# Side-chain swaps in a minibinder against AbiQ

A histidine on a loop of the target, Protein AbiQ from Erysipelotrichales, meets two helices of a 91-residue minibinder. The rest of the site spans that loop and the helices beside it. All structures and binding effects here are computed predictions, not laboratory measurements.

Target sequence: MHDYEIKKLSEQFYKDYPHDQYQEILTKDGRSYDVVLFEIDYLADYYVCVPFRTEMKHNNGYKFKFSDRSKKHQSGLDFSKLVIVSKDDYIGESSTIDIDEYKEFEKQEDYIHNNLEKYIYGYVEHVNGHMPLHIKQFERKYKYSTLKYFHKELGIIIKR

Starting binder sequence: GEKKYTLDELKELAPELIKEFKKEVEGITDDEEEIQLISKYYSLYYEKAENSGYNDDDELTEYDGALIELLDAYKDIMLPYLKAVRKRQAQ

Every swap is in the binder. Each mutant is compared with the baseline, the best design so far.

## Mutant 1: isoleucine in place of Leu82

Leu82, on helix 3, rests against the target's Glu125 and Met131. What does moving its branch point do?

Prediction: The mutant is superior by the score and becomes the baseline. Ile82 keeps target Glu125 and trades Met131 for His130, while binder Tyr46 gains a hydrogen bond to target Gln137. Isoleucine's shape may fit better beside the loop.

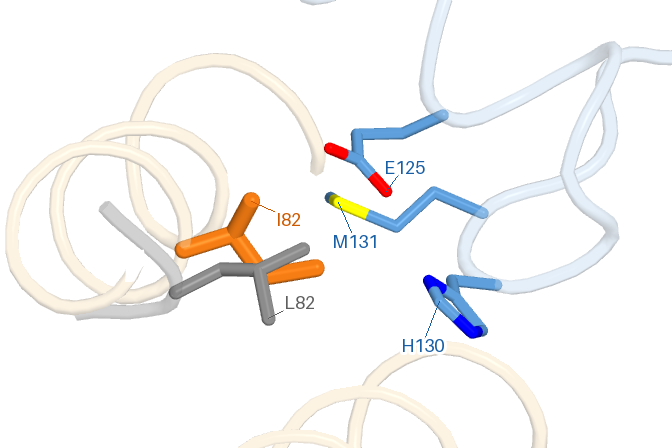
Isoleucine (orange) in place of Leu82 (gray), with target Glu125, His130 and Met131 in blue. Throughout, dashed lines are the polar contacts of just the one model drawn; some don't hold up in repeat predictions, and the text doesn't count them.

## Mutant 2: leucine in place of Asp76

Asp76, on helix 3, forms a salt bridge with target Lys118. How does a hydrophobic residue compare?

Prediction: By the score it is far inferior, so Asp76 stays. The binder cannot be placed reliably, perhaps because leucine offers the lysine no opposite charge.

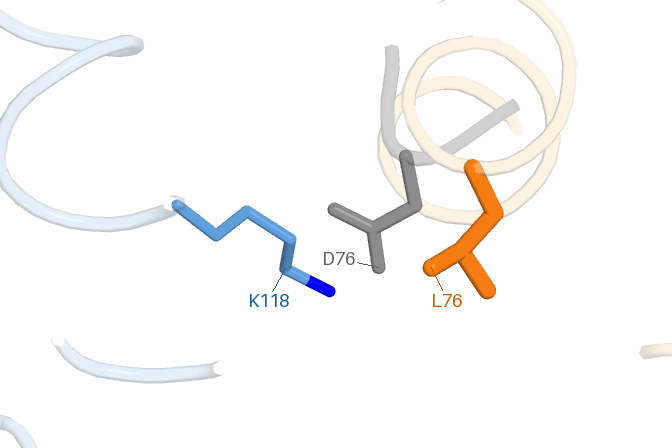
Leucine in place of Asp76, with target Lys118.

## Mutant 3: glycine in place of Ser39

Ser39, on helix 2, touches target His130 and hydrogen-bonds to its backbone. What happens without a side chain?

Prediction: Glycine is inferior by the score and is dropped. The complex's arrangement becomes uncertain. Losing the hydroxyl could matter, as could glycine's tendency to loosen helices.

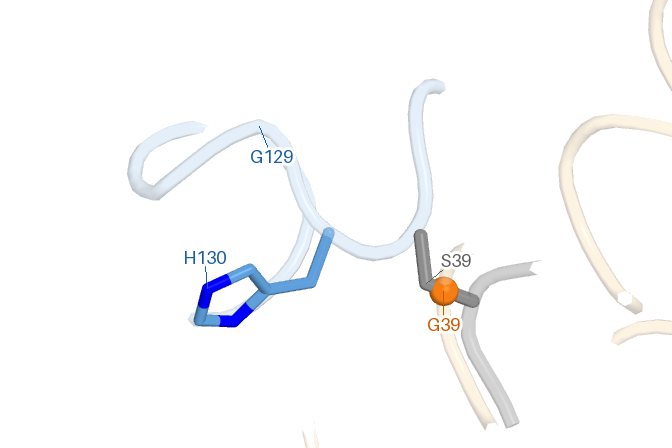
Glycine in place of Ser39, with target Gly129 and His130.

## Mutant 4: alanine in place of Arg86

Arg86, on helix 3, makes a salt bridge with target Glu125 and a hydrogen bond to His130. How does a methyl group fare?

Prediction: This swap is inferior by the score, and arginine remains. No dependable pose emerges; alanine presumably costs both polar links.

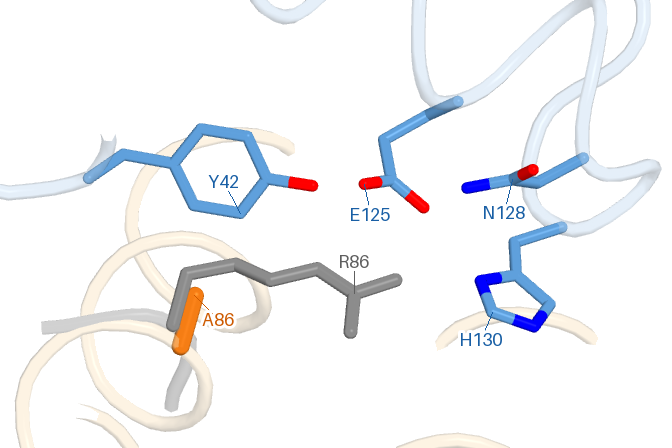
Alanine in place of Arg86, with the target's Tyr42, Glu125, Asn128 and His130.

## Mutant 5: arginine in place of Ile82

Ile82 lies against target Glu125 and His130. What does a positive charge do beside that glutamate?

Prediction: The result is far inferior by the score, so isoleucine is kept. With the docking uncertain, new contacts cannot be assigned. The position probably suits a compact hydrophobic group despite the nearby acid.

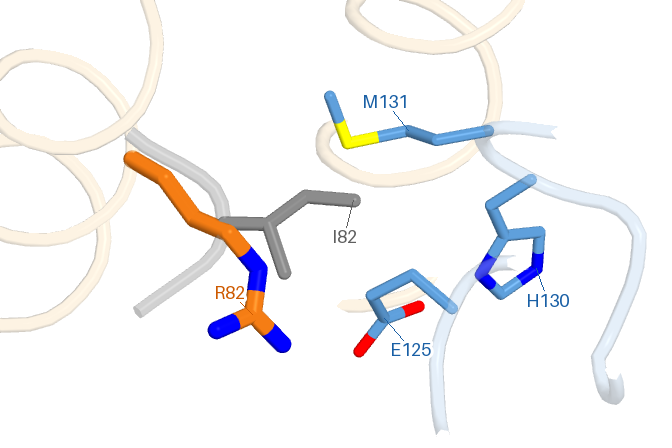
Arginine in place of Ile82, laid onto the earlier design's pose, with target Glu125, His130 and Met131.

## Mutant 6: leucine in place of Arg86

Arg86 still links to target Glu125 and His130. How does a nonpolar residue larger than alanine perform?

Prediction: Leucine is also inferior by the score and is set aside, again without a reliable pose. Together, the two swaps suggest that arginine's reach and polar tip matter.

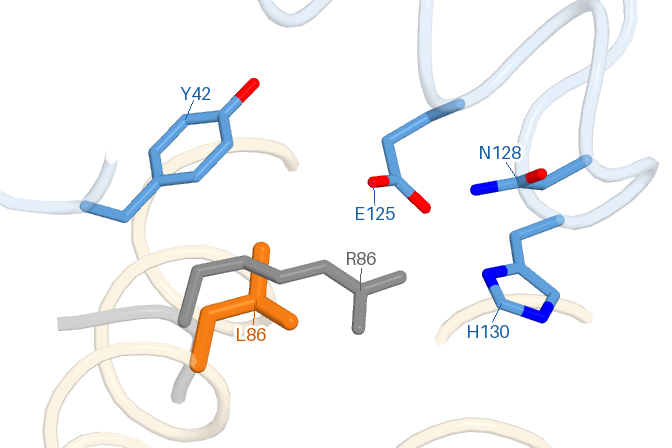
Leucine in place of Arg86, with the target's Tyr42, Glu125, Asn128 and His130.

## Mutant 7: phenylalanine in place of Tyr54

Tyr54, in the loop between helices 2 and 3, leans on target His134. What follows from removing its hydroxyl?

Prediction: Far superior by the score, this mutant becomes the baseline. The ring still meets His134. Target Lys136 gains a hydrogen bond with binder Glu59's backbone and contact with binder Ile68, while binder Tyr46 loses its bond to target Gln137. The less polar ring may let the loop settle around the lysine.

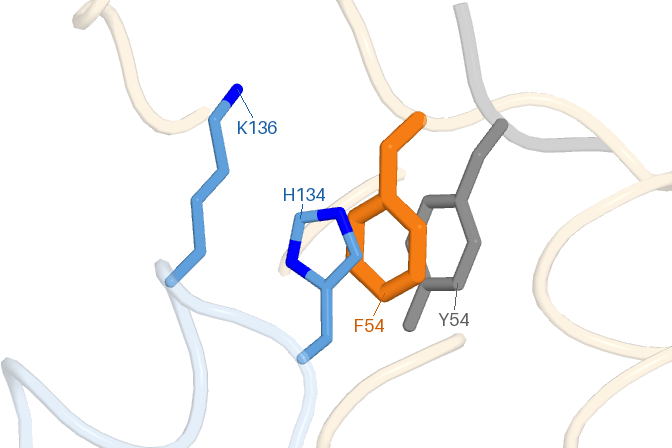
Phenylalanine in place of Tyr54, with target His134 and Lys136.

## Mutant 8: isoleucine in place of Tyr42, arginine in place of Leu71

Binder Tyr42, on helix 2, covers target Met131 and Pro132 and hydrogen-bonds to the proline's backbone. Leu71, on helix 3, touches target Gln137. What comes of changing both?

Prediction: The pair is far inferior by the score, and neither swap is kept. No trustworthy pose results. The missing phenol, the added charge or both could be responsible.

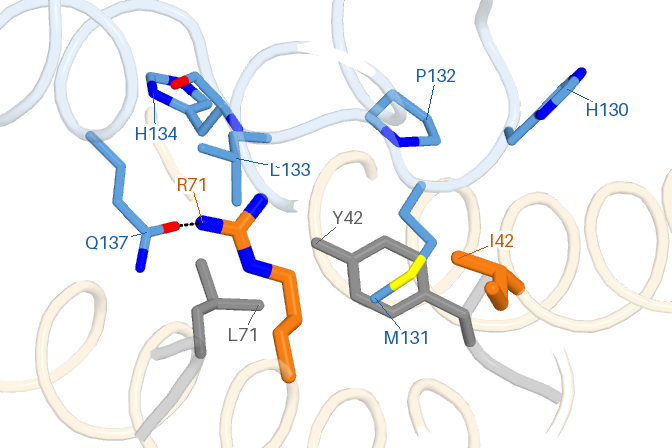
Isoleucine in place of Tyr42 and arginine in place of Leu71, with target His130 through His134 and Gln137.

## Mutant 9: serine in place of Glu50, tyrosine in place of Asp76

In this baseline, Glu50 on helix 2 only grazes target His134, and Asp76 scarcely reaches target Lys118. How do their replacements rank?

Prediction: They are far inferior by the score and are discarded. Ser50 remains marginal, Tyr76 rests on target Lys118, and binder Lys75 loses contact with target Met131. Losing the acid at 76 would fit mutant 2, but these two swaps cannot be separated.

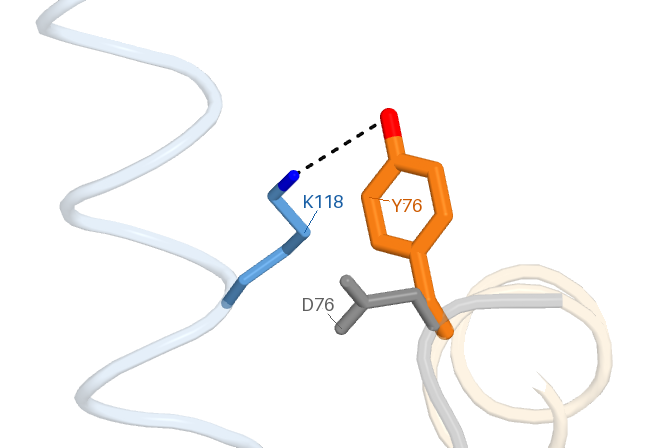
Tyrosine in place of Asp76, with target Lys118.

## Mutant 10: leucine in place of both Tyr46 and Gly65

Tyr46, on helix 2, contacts target Leu133 and His134. Gly65, on helix 3, just brushes target Arg140. What do two leucines bring?

Prediction: The combination is superior by the score, and both carry forward. Leu46 sits against target Pro132, while Leu65 still hardly meets Arg140. A better hydrophobic fit or a steadier helix could explain it; neither swap can be credited alone.

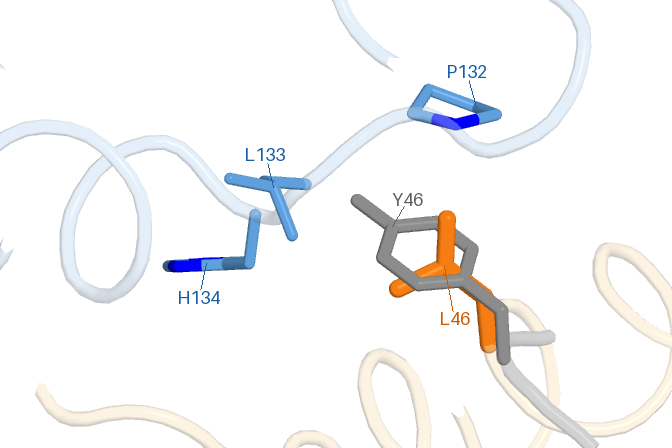
Leucine in place of Tyr46, with target Pro132, Leu133 and His134.

## Mutant 11: leucine in place of Tyr42

Binder Tyr42 still covers target Met131 and Pro132 and bonds to the latter's backbone. How does an aliphatic side chain compare?

Prediction: It is inferior by the score, so tyrosine stays. Leu42 keeps both neighbors but loses the hydrogen bond. Binder Leu46 gains target Leu133 and His134, but binder Asp64 stops packing against target Lys136, and binder Lys75 lets go of target Gly122. Tyrosine's hydroxyl may help align the interface.

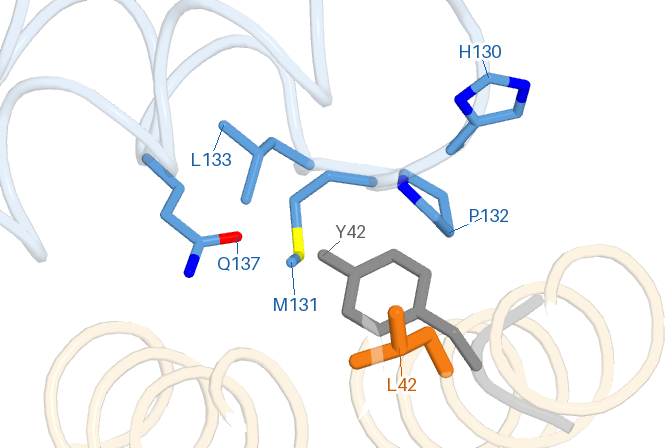
Leucine in place of Tyr42, with target His130 through Leu133 and Gln137.

## Mutant 12: glutamine in place of Asp57

Loop residue Asp57 hydrogen-bonds through its backbone to target Lys136. Does its side chain matter?

Prediction: The mutant is about level by the score, leaving the baseline unchanged. Gln57 makes the same backbone bond, which probably explains the tolerance.

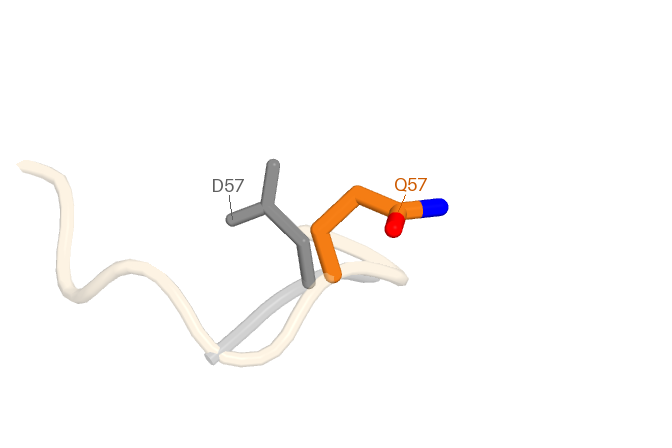
Glutamine in place of Asp57, with no target residue close enough to draw.

## Mutant 13: tyrosine in place of Phe54, tryptophan in place of Lys75

Phe54 touches target His134 and Lys136. Lys75, on helix 3, lies along target Gly122, Met131 and Leu133, hydrogen-bonding to the backbones of the first two. What do these aromatic swaps do?

Prediction: Inferior by the score, the pair is dropped. Trp75 adds contact with target Lys118 and Tyr121 but loses both hydrogen bonds. Target Lys136 loses the ring at binder position 54 and its bonds to the backbones of binder Asn55 and Glu59. Extra packing apparently fails to compensate. Mutant 7 suggests tyrosine contributes, but tryptophan's share is unknown.

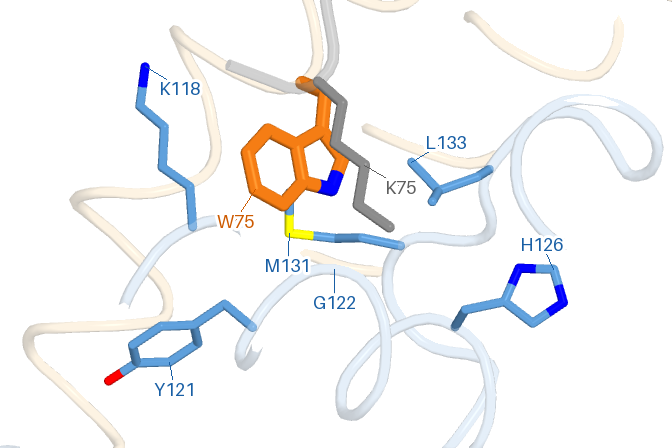
Tryptophan in place of Lys75, with target Lys118, Tyr121, Gly122, His126, Met131 and Leu133.

## Mutant 14: valine in place of Leu46, histidine in place of Asp64

Leu46 meets target Pro132. Asp64, on helix 3, lies against target Lys136 and forms a salt bridge with it. How does this pairing fare?

Prediction: By the score it is far inferior, and the baseline stands. Neither new residue holds a consistent target contact. Binder Asn55 and Glu59 lose their backbone bonds to Lys136, and binder Asp76 loses its bridge to target Lys118. Shorter reach, lost charge or both may be the cause.

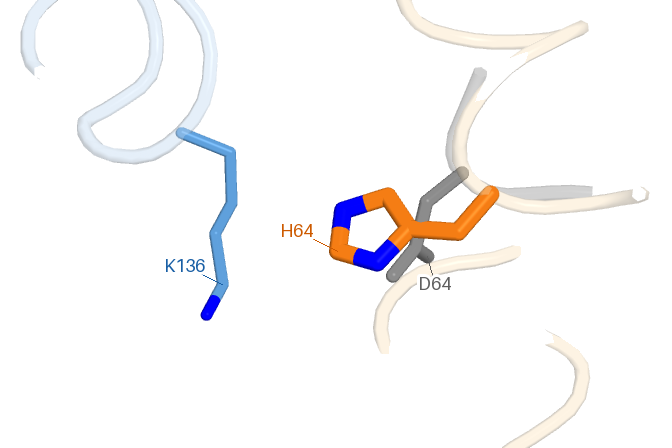
Histidine in place of Asp64, with target Lys136.

## Mutant 15: phenylalanine in place of Leu65

Leu65 only skims target Arg140. What does a ring change?

Prediction: The two designs are comparable by the score, so leucine remains. Phe65 rests on Arg140, while binder Asp64 loses its packing against target Lys136. These changes may offset each other.

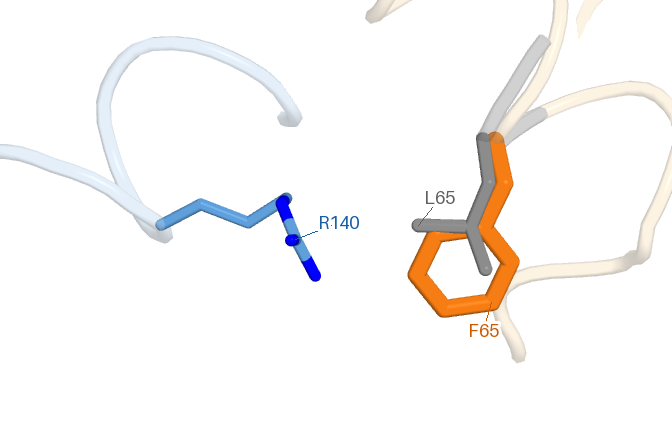
Phenylalanine in place of Leu65, with target Arg140.

## The overall design

Mutant 10 ranks best and is far superior to the start by the score, with a confidently predicted interface. It differs from the start at Leu46, Phe54, Leu65 and Ile82.

Final binder sequence: GEKKYTLDELKELAPELIKEFKKEVEGITDDEEEIQLISKYYSLYLEKAENSGFNDDDELTEYDLALIELLDAYKDIMLPYIKAVRKRQAQ

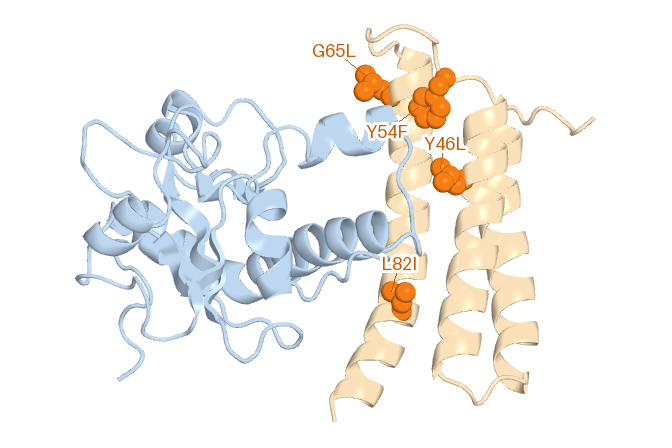
The final complex, with the target pale blue, the binder pale orange and side chains that differ from the start as orange spheres.

## What this target wants from a binder

Along the target loop from His130 to His134, the predictions favor side chains that combine packing with hydrogen bonds to its backbone: binder Ser39, Tyr42 and probably Lys75. Beside them, they favor isoleucine at 82 and phenylalanine over tyrosine at 54. Leucines at 46 and 65 are supported only as a pair.

On the target helices, the predictions favor complementary charges. Binder Asp76 pairs with target Lys118, and binder Arg86 with target Glu125, both supported by single swaps. Binder Asp64, Asp72 and Lys83 are modelled pairing with target Lys136, Lys141 and Glu117 respectively, though none is tested alone. Lys136 also bonds to the binder's loop backbone at 55, 57 and 59.

The predictions disfavor nonpolar replacements at binder positions 76 and 86, glycine at 39, arginine at 82 and loss of the tyrosine at 42. Added bulk is best avoided where it costs a hydrogen bond or salt bridge.